The starting design is a nanobody that sits along a helix of the transcriptional regulator MraZ from Lentisphaerota, with CDR2 reaching over to a neighboring turn. No binding measurements enter this account, and all structures and outcomes are computed. Numbering is sequential along each chain, with no antibody scheme applied.

Target: MLFPGDIHITLDENRRLKLPSVVLSSYDQCGGREVVLHYWPEGSLGILPLHVWSQLYSAKGYDQAACLMDMHKRLEMQRFLQNTKRDEISAQGRLTIPVNLCACAGLVCGQEVVLTSSGQYLNAWNPQRLAEVMAHLEALDQQEREDVFAPVKPNQ

Starting nanobody: QVQLVESGGGLVQAGGSLRLSCAASGSTFSSLSMGWYRQAPGKQRDFLAVILSDGYTVYADSVKGRFTISRDNAKNTAYLQMNSLKVEDTAVYYCAAVDISPGPRLYWGQGTQVTVSS

Backbone model:
Amino acid sequence: MLFPGDIHITLDENRRLKLPSVVLSSYDQCGGREVVLHYWPEGSLGILPLHVWSQLYSAKGYDQAACLMDMHKRLEMQRFLQNTKRDEISAQGRLTIPVNLCACAGLVCGQEVVLTSSGQYLNAWNPQRLAEVMAHLEALDQQEREDVFAPVKPNQ
Amino acid sequence: QVQLVESGGGLVQAGGSLRLSCAASGSTFSSLSMGWYRQAPGKQRDFLAVILSDGYTVYADSVKGRFTISRDNAKNTAYLQMNSLKVEDTAVYYCAAVDISPGPRLYWGQGTQVTVSS
Repeated sequence: MLFPGDIHITLDENRRLKLPSVVLSSYDQCGGREVVLHYWPEGSLGILPLHVWSQLYSAKGYDQAACLMDMHKRLEMQRFLQNTKRDEISAQGRLTIPVNLCACAGLVCGQEVVLTSSGQYLNAWNPQRLAEVMAHLEALDQQEREDVFAPVKPNQ
Repeated sequence: QVQLVESGGGLVQAGGSLRLSCAASGSTFSSLSMGWYRQAPGKQRDFLAVILSDGYTVYADSVKGRFTISRDNAKNTAYLQMNSLKVEDTAVYYCAAVDISPGPRLYWGQGTQVTVSS
């Protein structure tokens, strides 16, 4: 039901990802092969099912007329949508990544790409970036553990 | 193995600027990802910014637009340029380095005090 993570694939010389059958099954079960490619500030490329994208877009309030009337909201929306592209996973399970999204996400032709799960969609990562970002996240978790020595009582 | 030394902290008036430096030794600097964190008295340590080994930067929302992280691989140094400082920015600022080869290792500097007066 959930999207599986930790899937290692290759970006080919034509900037295509060949998605494994387990990944294709996840998208087929989650509304089909229409996706939105969206670049995240931590440096990864999201591959969101269209309906998941629609939920995010609505949660940001970008579908409201008030957003279009406010200059700061309009510019914030434009920045959020920068490097976003609607696309479709082919019948053969291929997805072509635009040049600009490869550049933003550090995805390199002929090199490994790691797919990680966000539960409702997958993120495509440069493996080096993923390792570095996750290590900085663990630095914060390590600090939290050092500060919490009292046991947490189990509750239902 | 990796040693980190922060400098550039001090007392500054609100609205002012400071540049923090973090000099690294004991490893190949260009392979490190560098980060800046801060801790105010009685609070948890907060993430501010990282600059990855490929030069990619990530900022916390609270400092985006005011703070800029950078690196100079020739000087084995990372920087945090802090502009438009507020009293709320008063904290000890820590440099951190991540070396992922052969596996992730995290290193901390000693910290440098930044105090912003109104």

The target helix runs from Gln128 to Glu144. Near its start, binder Asp54 forms a salt bridge with Arg129 and binder Ser53 hydrogen-bonds to Glu132. At its middle, target His136 makes hydrogen bonds with binder Ser33 and Tyr37. CDR3 covers target Ala131, Ala135 and Ala139, and framework residues meet target Leu140 and Gln143. Binder Tyr56 lies against the turn, which spans target Tyr39 to Gly43. Each mutant is compared with its parent, the best design up to that point.

The first mutant modifies CDR2 through Ser53→Thr and Tyr56→Phe, and its predicted affinity rises. Thr53 keeps the serine's backbone and side-chain hydrogen bonds to target Glu132 and adds nonpolar contact with it. Phe56, lacking a hydroxyl, gives up the hydrogen bonds to target Tyr39 and the backbone of Pro41 and Gly43, but still rests on Glu42, Gly43 and Arg129. Elsewhere, binder Ser33 gains hydrogen bonds to target Glu132 and His136, and binder Gln44 gains one to Glu144. Neither substitution can be credited alone, and both are carried forward.

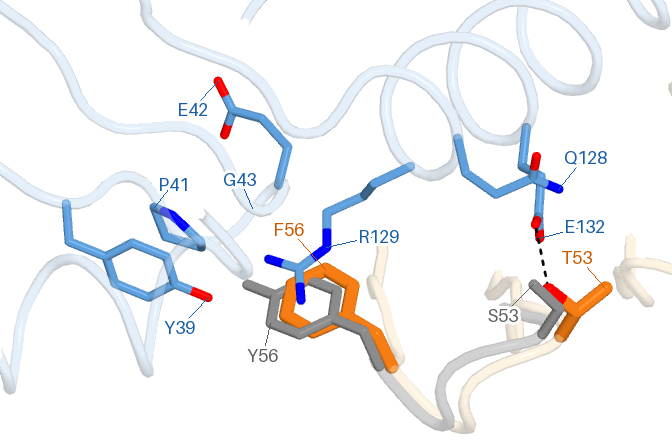
Ser53→Thr and Tyr56→Phe near target Tyr39, Glu42, Arg129 and Glu132, with old side chains in gray, new ones in orange and target residues in blue. The close-ups each come from a single predicted structure, whose polar contacts are dashed; only those that persist from model to model count as bonds in the text.

For Leu106→Tyr in CDR3, the prediction is that binding goes up. The leucine touches only target Ala139, whereas the tyrosine also extends over Ala135 and Glu138. Binder Ser33 settles against target His136, while binder Ile100 loses touch with Gln128. Alanines leave room for a ring on the helix surface, although the wider coverage need not be the cause of the gain. Tyr106 joins the parent.

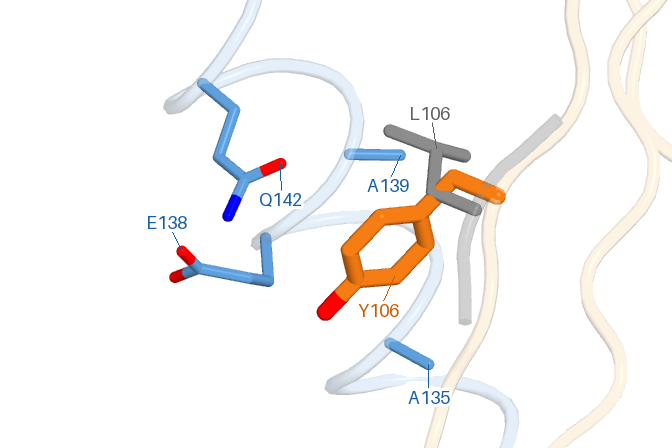
Leu106→Tyr beside target Ala135, Glu138, Ala139 and Gln142.

By the model's reckoning, the Tyr106→Thr mutant binds about as well as the parent. Threonine retreats to target Ala139 alone, much like the original leucine, so contact with Ala135 and Glu138 does not explain the advantage of tyrosine. Tyrosine and threonine both carry a hydroxyl, and a partly polar side chain may suit this spot near Glu138 better than a purely hydrophobic one. The parent keeps Tyr106.

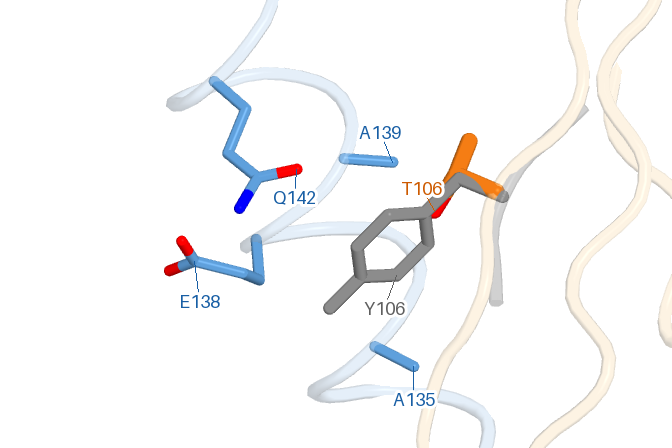
Tyr106→Thr with target Ala135, Glu138, Ala139 and Gln142.

Phe56→His and Ser101→Thr, placed together in the parent, leave predicted binding about where it was. His56 hydrogen-bonds to the backbone of target Pro41 and stays on Gly43 and Arg129, but loses the contacts that Phe56 makes in this parent with Tyr39 and Glu42. Binder position 101, in CDR3, has no stable contact with the target as either residue. Restoring a hydrogen bond to the turn brings no evident benefit in this pairing, and neither substitution is retained.

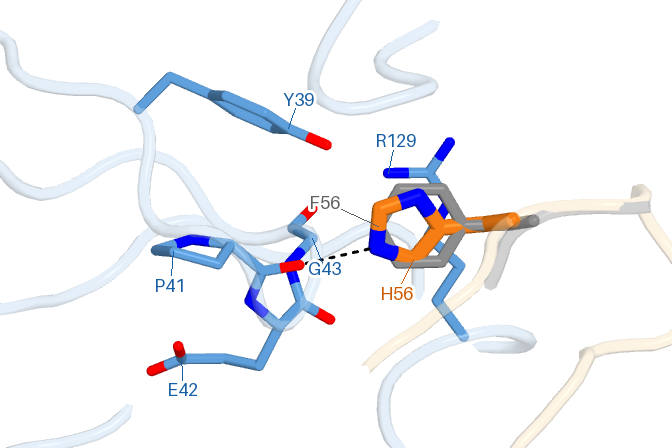
Phe56→His among target Tyr39, Pro41, Glu42, Gly43 and Arg129.

As far as predicted binding goes, Thr53→Val is neutral. Valine has nearly the shape of threonine, with a methyl in place of the hydroxyl. It loses the side-chain hydrogen bond to target Glu132 but preserves the backbone bond and the packing, and binder Trp108 picks up contact with target Leu140. The hydroxyl therefore appears dispensable when a small branched side chain holds the position. Thr53 stays.

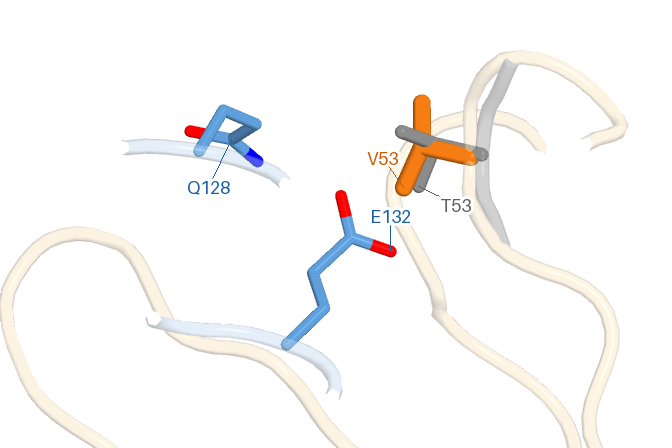
Thr53→Val next to target Gln128 and Glu132.

With Phe56→Leu, the computed affinity for the target rises. Leucine withdraws from target Tyr39, Glu42 and Gly43 and touches only Arg129, while binder Ile100 regains its contact with Gln128. Fewer contacts at position 56 thus accompany a better outcome. One reading is that a compact aliphatic group suits the hydrocarbon part of the arginine and, by staying clear of the turn, lets the binder sit more comfortably on the helix. This mutant becomes the parent.

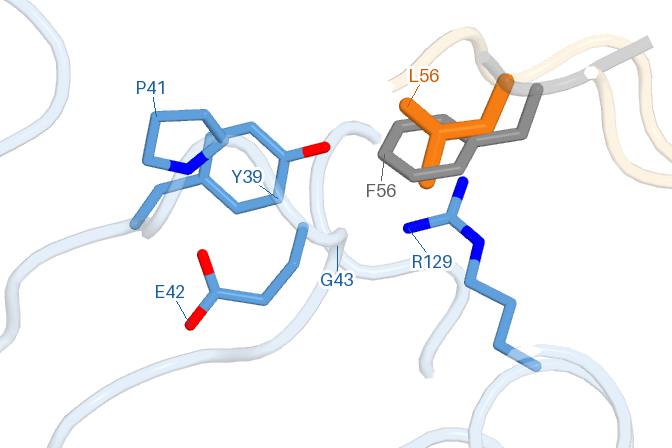
Phe56→Leu with target Arg129 and the turn from Tyr39 to Gly43.

The call for Ile100→Tyr in CDR3 is that predicted binding goes down. Isoleucine fits against target Gln128, Ala131 and Glu132, and tyrosine keeps the first two but loses Glu132. A long, flat ring probably cannot follow this part of the helix as closely as a short branched chain does. Ile100 is retained.

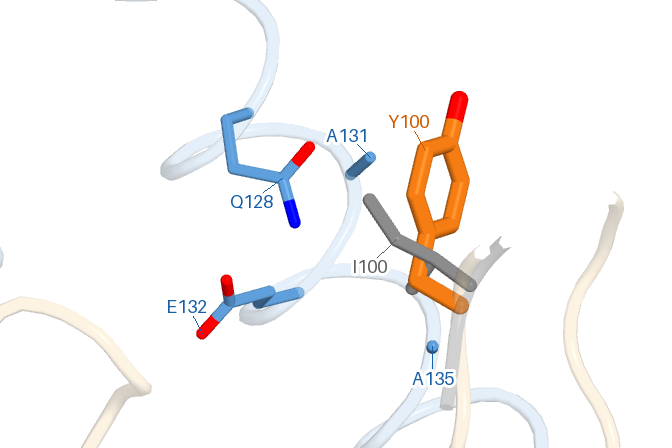
Ile100→Tyr alongside target Gln128, Ala131, Glu132 and Ala135.

The Gly35→Phe mutant is modelled as a far weaker binder than the parent. Gly35, in CDR1, only grazes target His136. The phenylalanine presses on His136 and Ala135, and binder Phe47 also comes to touch the histidine. However, His136 loses its hydrogen bonds with binder Ser33 and Tyr37 and its contact with binder Val50. The space beside the glycine seems to be what lets the histidine reach these partners, and the substitution is dropped.

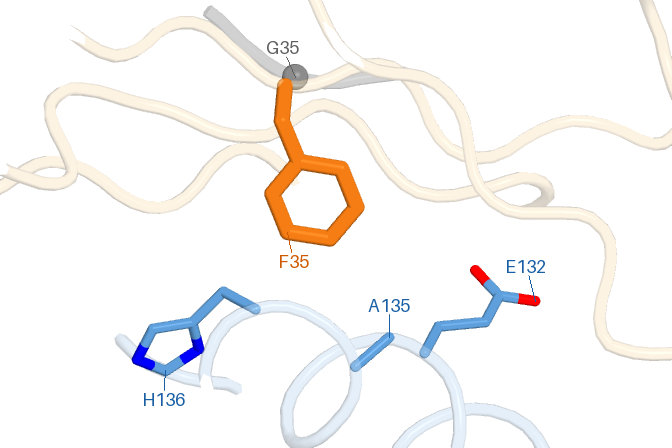
Gly35→Phe facing target Glu132, Ala135 and His136.

Leu56→Tyr, which returns the starting residue to the parent, shifts predicted binding unfavorably. Tyrosine recovers its hydrogen bonds to target Tyr39 and the backbone of Pro41 and Gly43, and lies against both the turn and Arg129. Binder Ile100 again loses target Gln128. The added bonds may not repay the cost of stripping water from polar groups, or of accommodating the ring. Leu56 remains.

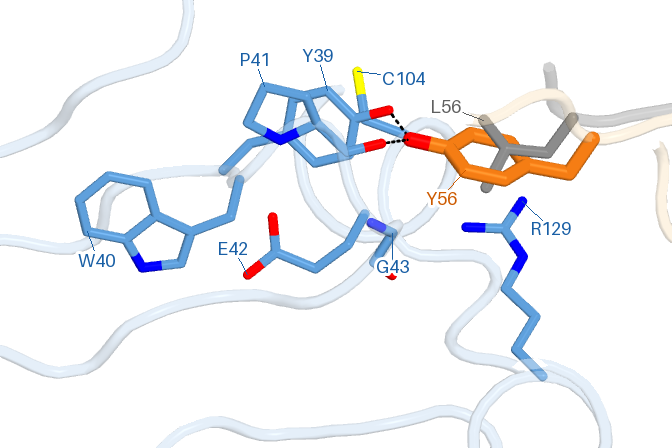
Leu56→Tyr with target Tyr39, Pro41, Glu42, Gly43 and Arg129.

In terms of computed binding, Leu56→Lys is detrimental. Lysine hydrogen-bonds to target Tyr39 and the Pro41 backbone and touches Glu42, Gly43 and Arg129, while binder Ser33 adds a backbone hydrogen bond to target His136. No salt bridge forms with Glu42, and the positive charge lies near Arg129, which may add a penalty. As with tyrosine, reaching into the turn goes unrewarded, and the parent is unchanged.

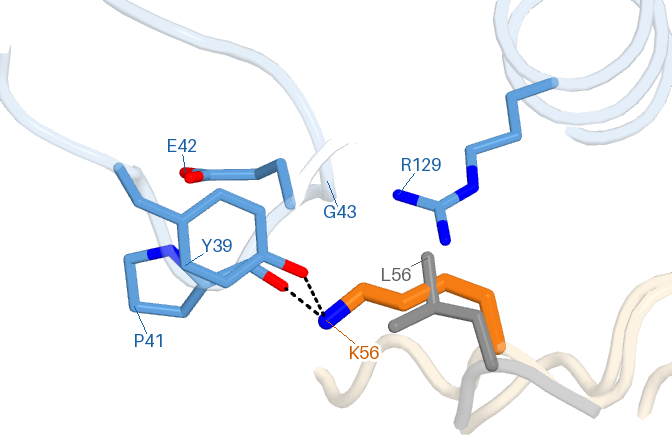
Leu56→Lys near target Tyr39, Pro41, Glu42, Gly43 and Arg129.

When the binder is modified through Gly35→Lys, its predicted affinity falls sharply. Lysine contacts target His136 and makes its own hydrogen bond to it, but the binder shifts on the target. Binder Tyr37 loses its bond to His136, and both Tyr37 and Arg45 of the framework come away from target Leu140. Since an aromatic and a charged residue each disrupt this site, bulk is the likely common cause. Gly35 is kept.

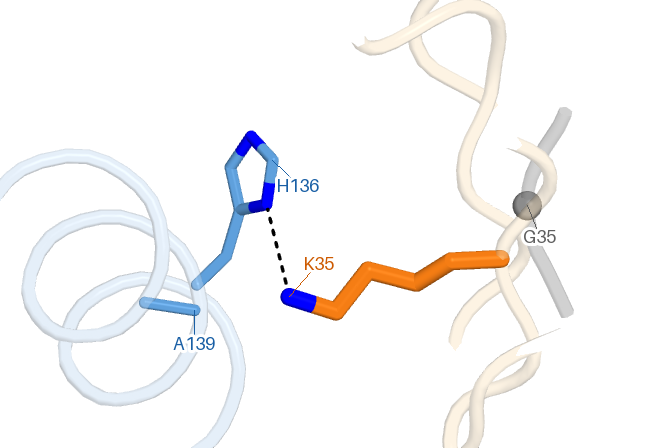
Gly35→Lys opposite target His136 and Ala139.

For Ser33→Asn combined with Ile100→Tyr, predicted binding is steeply down. The mutant cannot be placed reliably on the target, so its contacts are unknown. In the parent, Ser33 of CDR1 hydrogen-bonds to target Glu132 and His136, and Ile100 also touches Glu132. Tyr100 alone is less damaging, which suggests that the larger asparagine adds to the loss, by itself or through the combination. Neither substitution is carried forward.

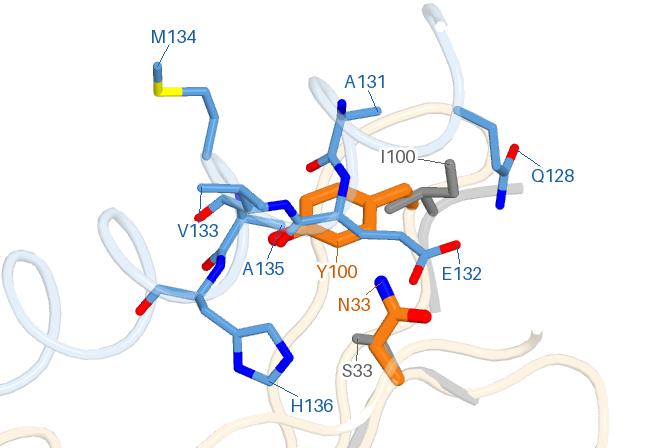
Ser33→Asn and Ile100→Tyr, laid onto the parent's pose, with target Gln128, Ala131, Glu132 and His136.

The model rates the Thr57→Lys mutant about as good a binder as the parent. Either side chain at this CDR2 position makes only glancing contact with target Pro41. The position appears too peripheral for added length and charge to matter, and Thr57 stays.

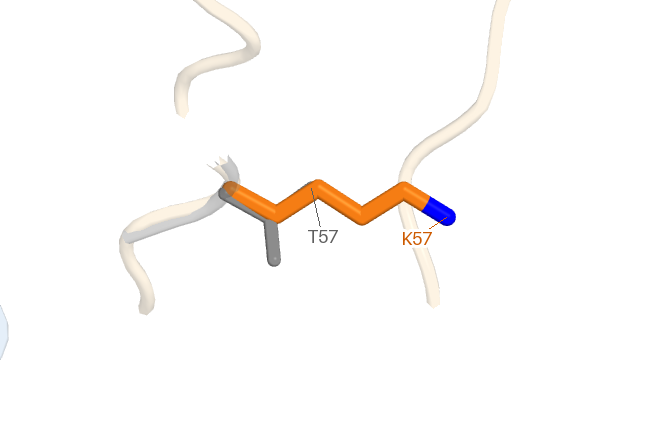
Thr57→Lys, with no target residue close enough to be drawn.

Introduced into the parent, Ser33→Glu shifts predicted binding strongly for the worse. No dependable pose emerges, so the explanation rests on the parent's structure, where the small serine fits against target Glu132 and His136 and bonds to both. Glutamate would bring extra bulk and a negative charge next to Glu132. Together with the asparagine result, this points to a site with little spare room, and Ser33 is retained.

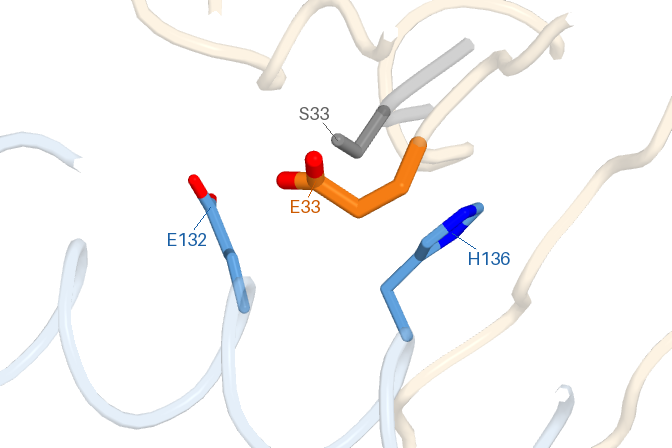
Ser33→Glu with target Glu132 and His136.

For modelled binding, Leu56→Trp is highly detrimental. Tryptophan spreads over target Tyr39, Pro41, Glu42, Gly43 and Arg129 and hydrogen-bonds to the Pro41 backbone. Binder Ser33 gains a backbone bond to target His136, but binder Tyr106 loses the contact it makes in this parent with Gln142. The largest side chain tried at position 56 gives the largest loss, consistent with crowding between the turn and the helix. The parent keeps Leu56.

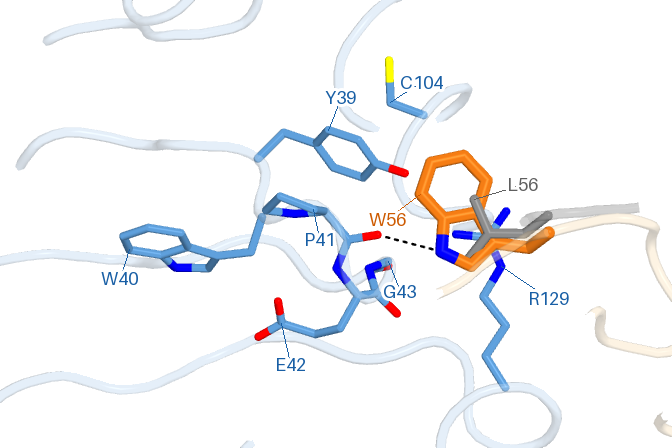
Leu56→Trp among target Tyr39, Pro41, Glu42, Gly43 and Arg129.

The substitution Val50→Leu is made in CDR2, and the predicted affinity holds steady. Both residues lie against target His136, and binder Ser33 gains a backbone hydrogen bond to that histidine. This side of His136 apparently tolerates a slightly larger aliphatic group without benefiting from it. Val50 remains.

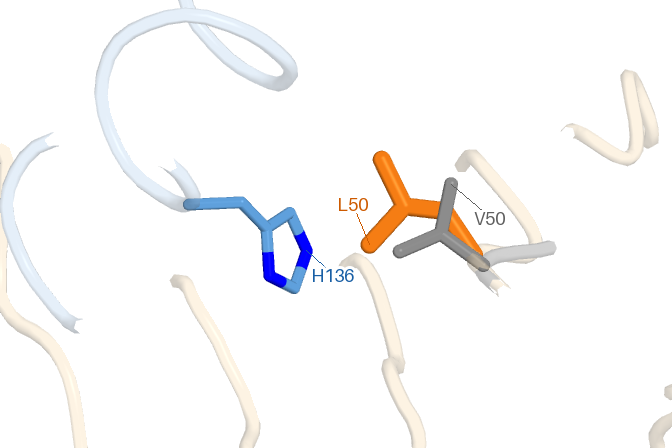
Val50→Leu beside target His136.

The best design overall is the parent established by Phe56→Leu, which differs from the start by Ser53→Thr, Tyr56→Leu and Leu106→Tyr. It is predicted to bind far better than the starting nanobody, and its interface is modelled with confidence.

Final nanobody: QVQLVESGGGLVQAGGSLRLSCAASGSTFSSLSMGWYRQAPGKQRDFLAVILTDGLTVYADSVKGRFTISRDNAKNTAYLQMNSLKVEDTAVYYCAAVDISPGPRYYWGQGTQVTVSS

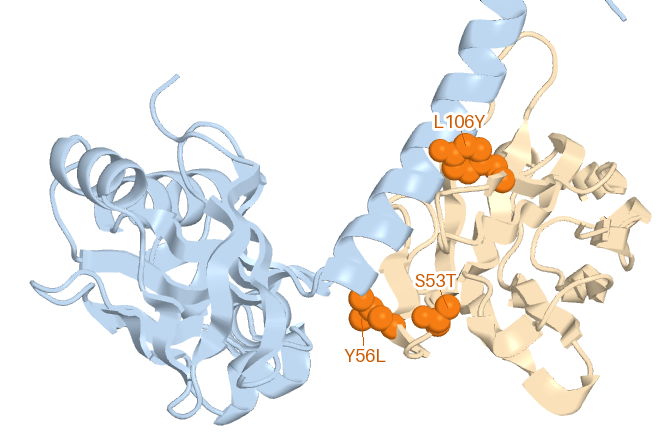
The whole final complex, with the target in pale blue, the binder in pale orange and the side chains that differ from the start as orange spheres.

The predictions favor a binder that fits closely along the MraZ helix, centered on target Glu132 and His136. They favor a small serine at binder position 33 to bond with both, Tyr37 as another partner for His136, and glycine at 35 to leave the histidine room. Valine or leucine serves at 50, threonine or valine at 53, and isoleucine is preferred to tyrosine at 100. Tyrosine and threonine do about equally well at 106, over target Ala139. Target Arg129 is best met by a compact leucine at 56, alongside the Asp54 salt bridge. That bridge and the framework contacts with target Leu140 and Gln143 are present in the final design but are not tested by substitution.

The predictions argue against bulk at position 35, larger or acidic side chains at 33, and tyrosine, lysine or especially tryptophan at 56. On this target, extra contacts with the Tyr39 to Gly43 turn bring no computed advantage, and preserving the fit around Glu132 and His136 appears to matter more.